Changing a minibinder against an integron protein from Hyphomicrobiales

The binder covers a surface of this Hyphomicrobiales integron protein where strands bearing hydrophobic side chains lie beside a loop rich in acidic residues. Every structure and outcome here comes from a model's prediction, not from an experiment.

Target sequence: MTVMGSMQVRKLSAVLTAIAVISAATTSWSQKPGRRPQVPVVIEADPDTDACGGNGVVEGLDPLGDGFLAVRSGPGPKHAEIDRLYNSEEVYFCTVMGKWFGVVYSNQRQHCNVTAPWISTQPYTWPCKSGWVHQKWVRLYAG

Starting binder sequence: QTREERLRRLGAMKLVYLGKAERPAKRAERAGNEDLHRRAKALLEEMEEAFRNIDADTYEEKVRESKEVKREFEASQ

Backbone model:
């Protein structure tokens, strides 16, 4: 009668404790996946032009105030804030609706796949973030 | 809307949309679709005029119309 029955129970108890802690942490993280805007940033397909036409840099925010640019769920001040950008942060500039720029950006230095053409017109969803920012706080430049 | 705001909108729209508006005109010409070709070319001329007049609202309207021409061309193929 080996140890297998009783040792497996004790090892399983320790494993269950570790799994429960990991599961609670991952559940908390997975409850914040909604950084996608309700009004999607749509990438217009074109075989000869990059998915996003230019670059922008956040600037002009008051360093003594809150110092952030709201990224919004849609093109307007009544749309929910879904993220924040700060002076010197860079964005890809992909679409325009009125005074609002549809941008793609990353805070993890990953490639966003928007400096090359796309074959089909579709929302941007991965791997970078997207959303809507007011034009006043972004200086545009060609990439 | 201030002149500076209109200029920012126009610069942004040109960066994103001008090249994409030119493609439907070329595609319609190659396909022999004379009606869509004329419409796409007229839209480009109107966009250029709106740009010269610092008229961001008209430019944005013509961008939307250019997207419609593109969809009509693709549906006709």
């Amino acid at each position: 009668m080996t140890v297998m029955g009783s040792m497996q129970v004790r090892k399983l108890s320790a494993v269950l404790t570790a799994i429960a802690v990991i599961s609670a942490a991952t559940t908390s993280w997975s409850q914040k996946p909604g950084r996608r805007p309700q009004v999607p940033v749509v990438i217009e397909a074109d075989p000869d032009t990059d998915a996003c036409g230019g670059n922008g840099v956040v600037e002009g925010l008051d360093p003594l105030g809150d110092g952030f640019l709201a990224v919004r769920s849609g093109p307007g001040p009544k749309h929910a804030e879904i993220d924040r950008l700060y002076n010197s942060e860079e964005v890809y500039f992909c679409t325009v609706m009125g005074k609002w720029f549809g941008v793609v950006y990353s805070n993890q230095r990953q490639h966003c796949n928007v400096t090359a053409p796309w074959i089909s017109t579709q929302p941007y969803t991965w791997p970078c973030k997207s959303g809507w920012v007011h034009q006043k706080w972004v200086r545009l430049y060609a990439g | 809307q201030t002149r500076e705001e209109r200029l920012r909108r126009l610069g942004a729209m040109k960066l994103v949309y001008l090249g994409k508006a030119e493609r439907p005109a070329k595609r319609a010409e190659r396909a022999g679709n004379e009606d869509l070709h004329r419409r796409a070319k007229a839209l480009l001329e109107e966009m250029e005029e709106a740009f010269r007049n610092i008229d961001a609202d008209t430019y944005e309207e013509k961008v939307r119309e250019s997207k419609e021409v593109k969809r009509e061309f693709e549906a006709s193929q």

The binder has three helices, and the first supplies most of its contacts. Each trial makes substitutions in the current lead, initially the starting binder, and is compared with it.

Trial 1 changes glutamate 5 to isoleucine, valine 16 to proline and lysine 20 to phenylalanine, all in helix 1. Glu5 makes a backbone hydrogen bond with target Gln135, Val16 rests on target Phe93 and Cys94, and Lys20 hydrogen-bonds to target Thr49 and the backbone of Glu44 and Asp50. Is predicted binding preserved, improved or reduced?

Prediction: Greatly reduced, with no reliable placement on the target. Proline may disrupt the helix, and phenylalanine cannot donate lysine's hydrogen bonds.

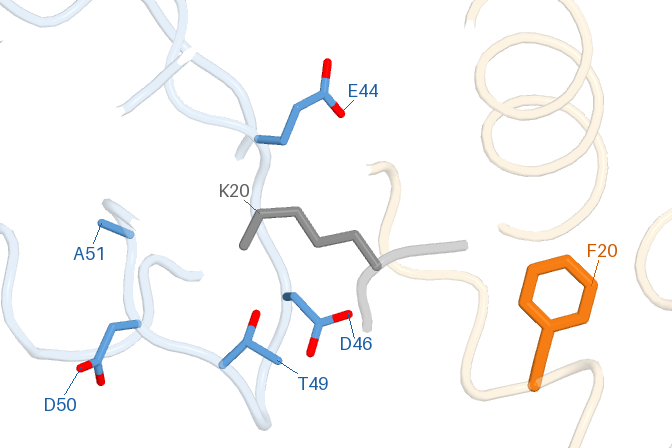
Lysine 20 to phenylalanine, overlaid on the lead's pose near target Glu44, Thr49 and Asp50, with the old side chain gray, the new orange and target residues blue. Dashes in these pictures mark polar contacts in a single prediction; a bond that most other predictions lack is treated as absent in the text.

Trial 2 changes lysine 20 to histidine and lysine 70 to tyrosine. Both lysines engage the acidic loop, Lys70 from helix 3 through a salt bridge to target Glu44 and a hydrogen bond to the Ala45 backbone. Is the variant modelled as affinity-enhancing, affinity-reducing or neutral?

Prediction: Strongly affinity-reducing. No dependable complex emerges, plausibly because two positive charges facing an acidic surface are removed together.

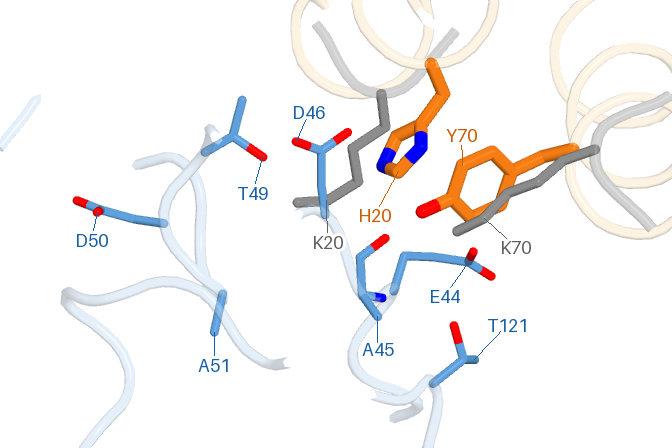
Lysine 20 to histidine and lysine 70 to tyrosine, overlaid on the lead's pose near target Glu44, Ala45 and Asp50.

Trial 3 changes methionine 13 to isoleucine, glycine 19 to serine and lysine 20 to asparagine. Met13 lies against target Val96, Gly19 grazes target Asp46 and Thr49, and Lys20 reaches into that loop. Is predicted binding enhanced?

Prediction: No, sharply diminished, and the binder's position is uncertain. Asparagine is probably too short to replace lysine's bonds, though the other substitutions may contribute.

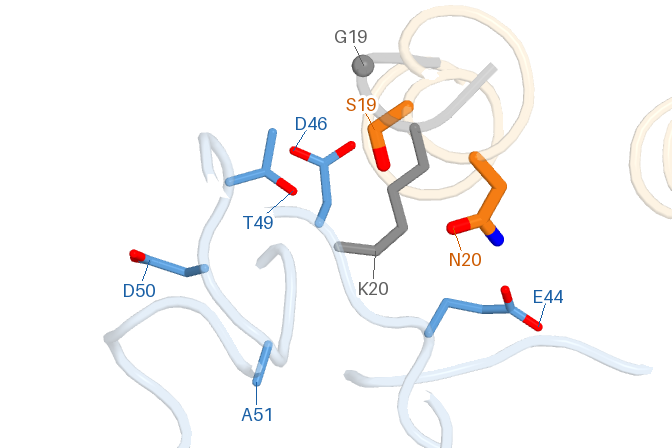
Lysine 20 to asparagine and glycine 19 to serine, overlaid on the lead's pose near target Asp46, Thr49 and Asp50.

Trial 4 changes leucine 18 to glycine and arginine 30 to glutamate, two helix 1 positions without lasting target contact. Is the binder predicted to be stickier?

Prediction: Yes, much stickier, and this becomes the current lead. Neither new residue holds the target. Elsewhere, binder Leu15 gains contact with target Gly54, Tyr17 with target Glu44, and Arg23 forms a salt bridge to target Asp46, while backbone bonds with target Gln135 disappear. The helix may settle differently, but the contacts do not explain so large a gain.

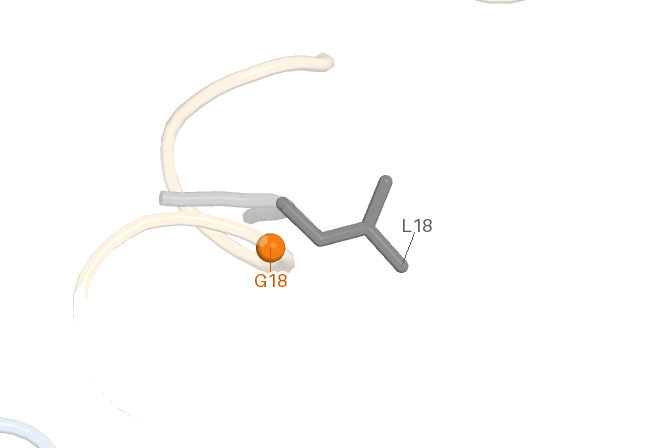
Leucine 18 to glycine, with no target residue near enough to draw.

Trial 5 changes glutamine 1 to methionine, glutamate 5 to tyrosine and lysine 70 to arginine. Gln1 and Glu5 now only brush target Lys99 and Gln135, while Lys70 holds target Glu44 and Ala45. Is modelled binding preserved, improved or reduced?

Prediction: Reduced. Met1 meets target Lys99, and Tyr5 meets target Gln135 and Lys136. Arg70 keeps the salt bridge but lacks the Ala45 bond, and binder Arg23 loses its bridge to target Asp46. A looser grip on the loop may outweigh the added packing.

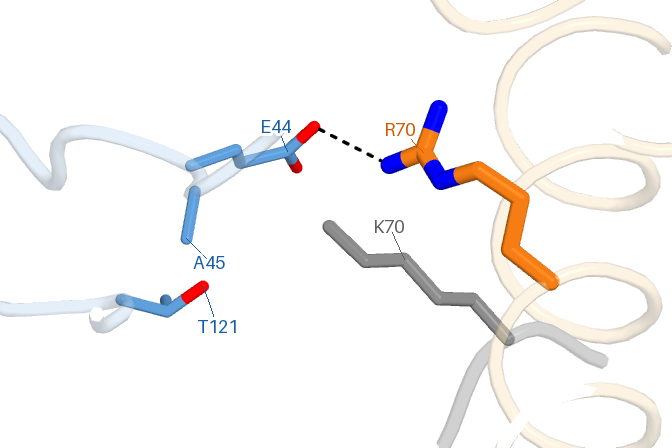
Lysine 70 to arginine, beside target Glu44, Ala45 and Thr121.

Trial 6 changes alanine 12 to valine, leucine 15 to alanine and arginine 27 to tyrosine. Ala12 touches target Phe101, Leu15 touches target Gly54 and Ala142, and Arg27 has no stable partner. Is the variant predicted to be affinity-enhancing, affinity-reducing or neutral?

Prediction: Affinity-enhancing, and all three carry forward. Val12 reaches both target Phe93 and Phe101, Ala15 sits against target Leu140, and Tyr27 hydrogen-bonds to target Asp46 while resting on Pro47. Binder Tyr17 regains hydrogen bonds to target Thr95 and Val96. Better hydrophobic fit and an extra loop contact could both help.

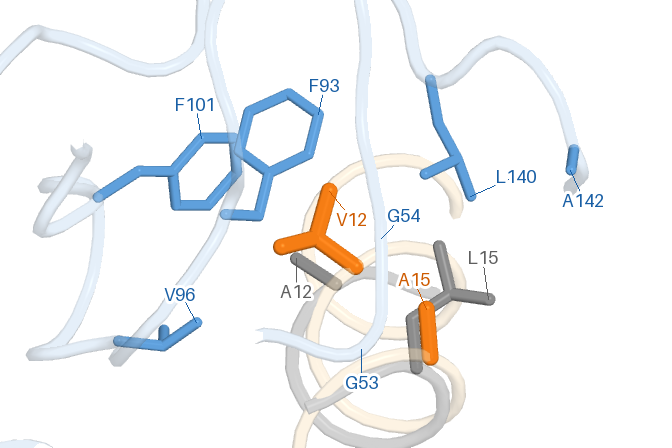
Leucine 15 to alanine and alanine 12 to valine, beside target Gly54, Phe93, Phe101 and Leu140.

Trial 7 changes arginine 23 to asparagine and histidine 37 to tyrosine. Arg23 lies against target Asp46 and forms a salt bridge with Asp48, while His37, in helix 2, has no steady target contact. Is computed binding enhanced?

Prediction: No, diminished. Asn23 hydrogen-bonds to target Asp46 and touches Asp48 without a salt bridge, and Tyr37 finds no partner. Binder Ala15 and Glu60 lose packing against target Leu140 and Met97, respectively. Either substitution could be responsible.

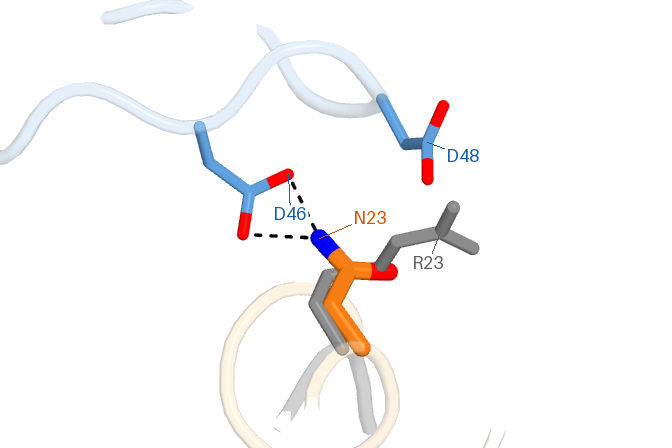
Arginine 23 to asparagine, beside target Asp46 and Asp48.

Trial 8 changes methionine 13 to valine, tyrosine 17 to histidine and lysine 20 to glutamine. Met13 and Tyr17 cover target Val96, Tyr17 hydrogen-bonds to its backbone and to Thr95, and Lys20 bonds into the acidic loop. Is the binder expected to be stickier?

Prediction: No, far less sticky. Val13 still meets target Val96, but His17 scarcely reaches the strand, and Gln20 touches target Asp46 and Thr49 without hydrogen bonding. Losing both sets of bonds probably accounts for the drop.

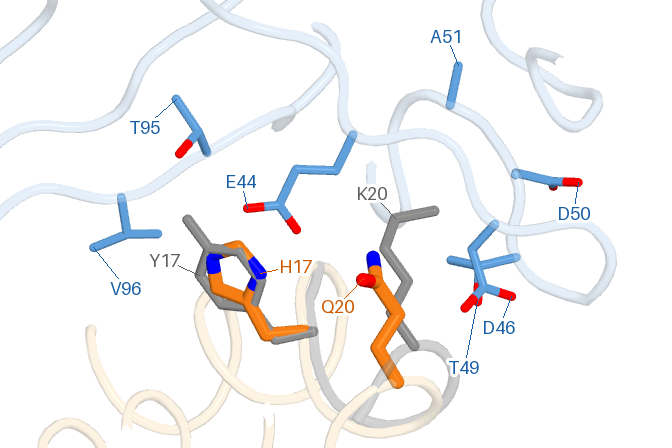
Lysine 20 to glutamine and tyrosine 17 to histidine, beside target Asp46, Thr49, Thr95 and Val96.

Trial 9 changes tyrosine 17 to arginine, tyrosine 27 to arginine and lysine 67 to leucine. Tyr17 holds target Thr95 and Val96, Tyr27 holds target Asp46 and Pro47, and Lys67 skims target Glu44. Is predicted binding preserved, improved or reduced?

Prediction: Greatly reduced, without a credible docked structure. Earlier leads tolerate Arg27, so suspicion falls more on replacing Tyr17's ring with a flexible, charged chain.

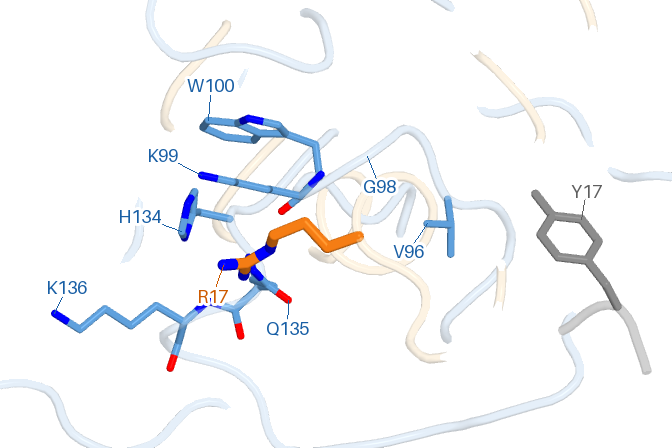
Tyrosine 17 to arginine, overlaid on the lead's pose, with target Val96, Gly98 and Lys99.

Trial 10 changes valine 12 to tyrosine, arginine 23 to methionine and glutamate 60 to isoleucine. Val12 contacts target Phe93 and Phe101, and Arg23 pairs with target Asp48. Glu60, in helix 3, touches target Met97 and hydrogen-bonds to the Gly98 backbone. Is the variant modelled as affinity-enhancing, affinity-reducing or neutral?

Prediction: Strongly affinity-reducing. Tyr12 spreads onto target Val138, Arg139 and Leu140, adding hydrogen bonds to the target backbone. However, Met23 meets the loop without polar bonds and Ile60 loses contact. Those losses may dominate, or the larger ring may fit poorly.

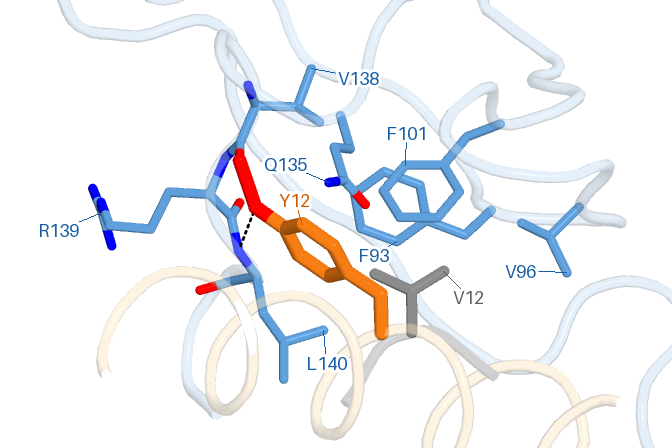
Valine 12 to tyrosine, beside target Phe93, Phe101, Val138, Arg139 and Leu140.

Trial 11 changes glutamine 1 to methionine, valine 16 to proline and phenylalanine 73 to tyrosine. Gln1 grazes target Lys99 and Gln135, Val16 rests on target Phe93 and Cys94, and Phe73 has no regular target contact. Is predicted binding enhanced?

Prediction: No, severely diminished, with no clear binding position. As in trial 1, proline probably distorts the main binding helix, since it cannot donate a backbone hydrogen bond.

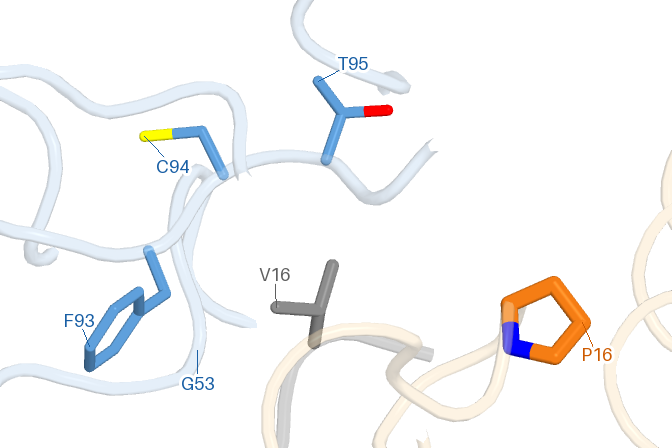
Valine 16 to proline, overlaid on the lead's pose near target Phe93, Cys94 and Thr95.

Trial 12 changes arginine 6 to glutamine, arginine 23 to asparagine and alanine 28 to methionine. Only Arg23 consistently meets the target, at Asp46 and Asp48. Is the binder predicted to be stickier?

Prediction: Yes, stickier, making this the current lead. Asn23 hydrogen-bonds to target Asp46, while Gln6 and Met28 make no lasting contact. Binder Lys20 trades its hydrogen bond with target Thr49 for one to the Ala51 backbone. Asn23 also appears in trial 7, so the accompanying substitutions evidently matter, although their contacts do not show why.

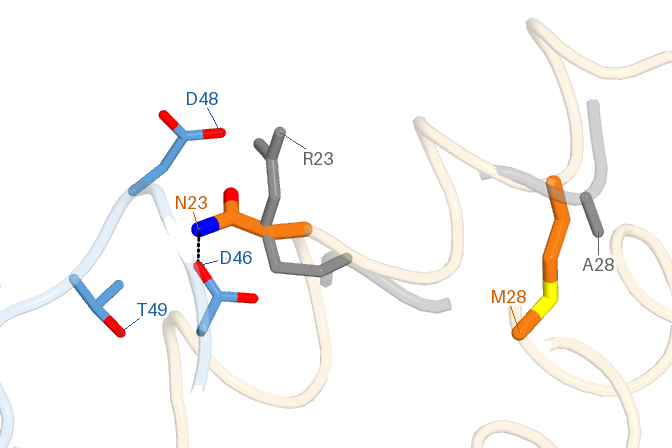
Arginine 23 to asparagine and alanine 28 to methionine, with target Asp46, Asp48 and Thr49.

Trial 13 changes methionine 13 to arginine, tyrosine 27 to serine and lysine 67 to arginine. Met13 covers target Val96, Tyr27 now bonds to target Asp46 and Asp48 while resting on Pro47, and Lys67 brushes target Glu44. Is modelled binding preserved, improved or reduced?

Prediction: Greatly reduced, and no convincing complex forms. Arginine may bring charge onto a hydrophobic spot, while serine probably lacks tyrosine's reach.

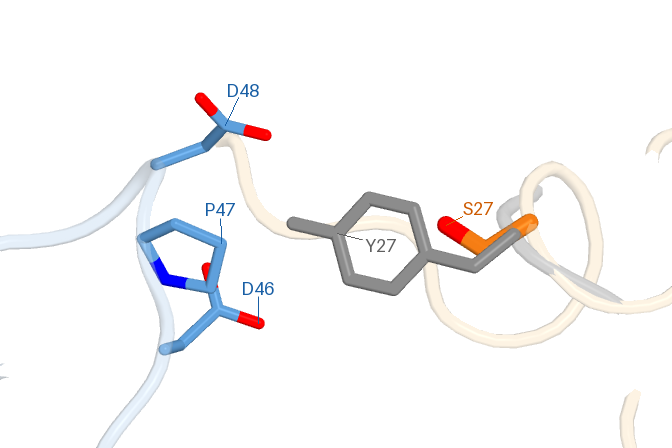
Tyrosine 27 to serine, overlaid on the lead's pose near target Asp46, Pro47 and Asp48.

Trial 14 changes arginine 9 to lysine, alanine 15 to valine and tyrosine 27 to leucine. Arg9 hydrogen-bonds to the target Gly98 backbone and touches Gln135, Ala15 meets target Leu140, and Tyr27 grips the acidic loop. Is the variant predicted to be affinity-enhancing, affinity-reducing or neutral?

Prediction: Strongly affinity-reducing, with the binder's placement unresolved. Leucine cannot make tyrosine's hydrogen bonds, and lysine may miss arginine's, but the causes cannot be separated.

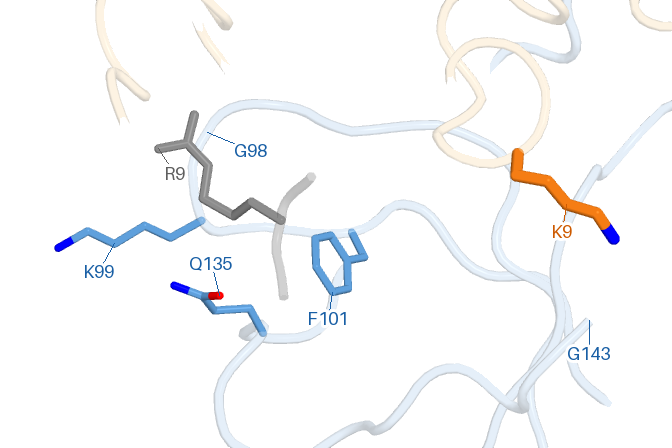
Arginine 9 to lysine, overlaid on the lead's pose near target Gly98, Lys99 and Gln135.

Trial 15 changes valine 12 to alanine, alanine 15 to phenylalanine and lysine 67 to leucine. Val12 touches target Phe93 and Phe101, Ala15 touches target Leu140, and Lys67 lightly contacts target Glu44. Is computed binding enhanced?

Prediction: No, greatly diminished. Ala12 keeps both partners, Phe15 reaches target Leu140 and Gly143, and Leu67 rests on target Glu44. Binder Asn23 loses target Asp46, perhaps because the reshaped hydrophobic face shifts the helix.

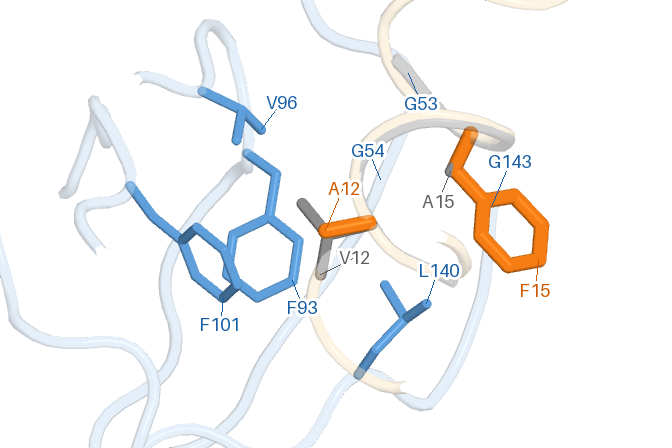
Valine 12 to alanine and alanine 15 to phenylalanine, beside target Phe93, Phe101, Leu140 and Gly143.

Trial 16 changes glutamine 1 to tryptophan, glutamate 60 to tryptophan and lysine 70 to asparagine. Gln1 touches target Lys99, Glu60 holds target Met97 and Gly98, and Lys70 holds target Glu44 and Ala45. Is the binder expected to be stickier?

Prediction: No, far less sticky, and no trustworthy pose is found. Replacing both of helix 3's polar anchors is a likely cause.

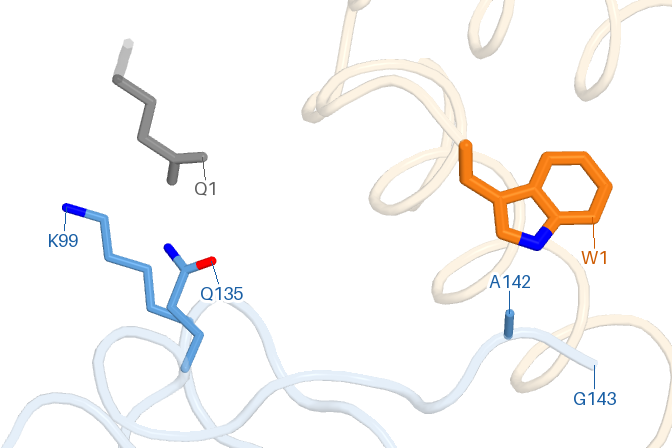
Glutamine 1 to tryptophan, overlaid on the lead's pose near target Lys99 and Gln135.

The best design overall comes from trial 12 and carries the substitutions of trials 4, 6 and 12. Its interface is modelled confidently, and its predicted binding is far better than the starting binder's.

Final binder sequence: QTREEQLRRLGVMKAVYGGKAENPAKYMEEAGNEDLHRRAKALLEEMEEAFRNIDADTYEEKVRESKEVKREFEASQ

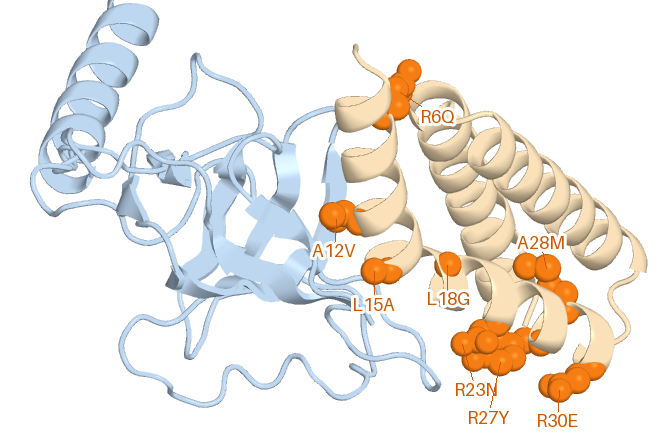
The whole final complex, with the target pale blue, the binder pale orange and side chains that differ from the start as orange spheres.

What does this target want from a binder? No substitution is tested alone, so the preferences are inferred. Over the strands, the predictions favor an unbroken helix with modest hydrophobic side chains: binder Val12 and Val16 at target Phe93, Met13 at target Val96, and Ala15 at target Leu140. Binder Tyr17 adds a ring that both packs and hydrogen-bonds, while binder Arg9 and Glu60 bond to the target Gly98 backbone.

At the acidic loop, they favor lysine at binder position 20 for the target's backbone oxygens and at 70 for target Glu44, with hydrogen-bond donors such as binder Asn23 and Tyr27 facing target Asp46. They disfavor proline at binder position 16, variants with bulky rings at 12 or 15, and giving up polar anchors for extra packing.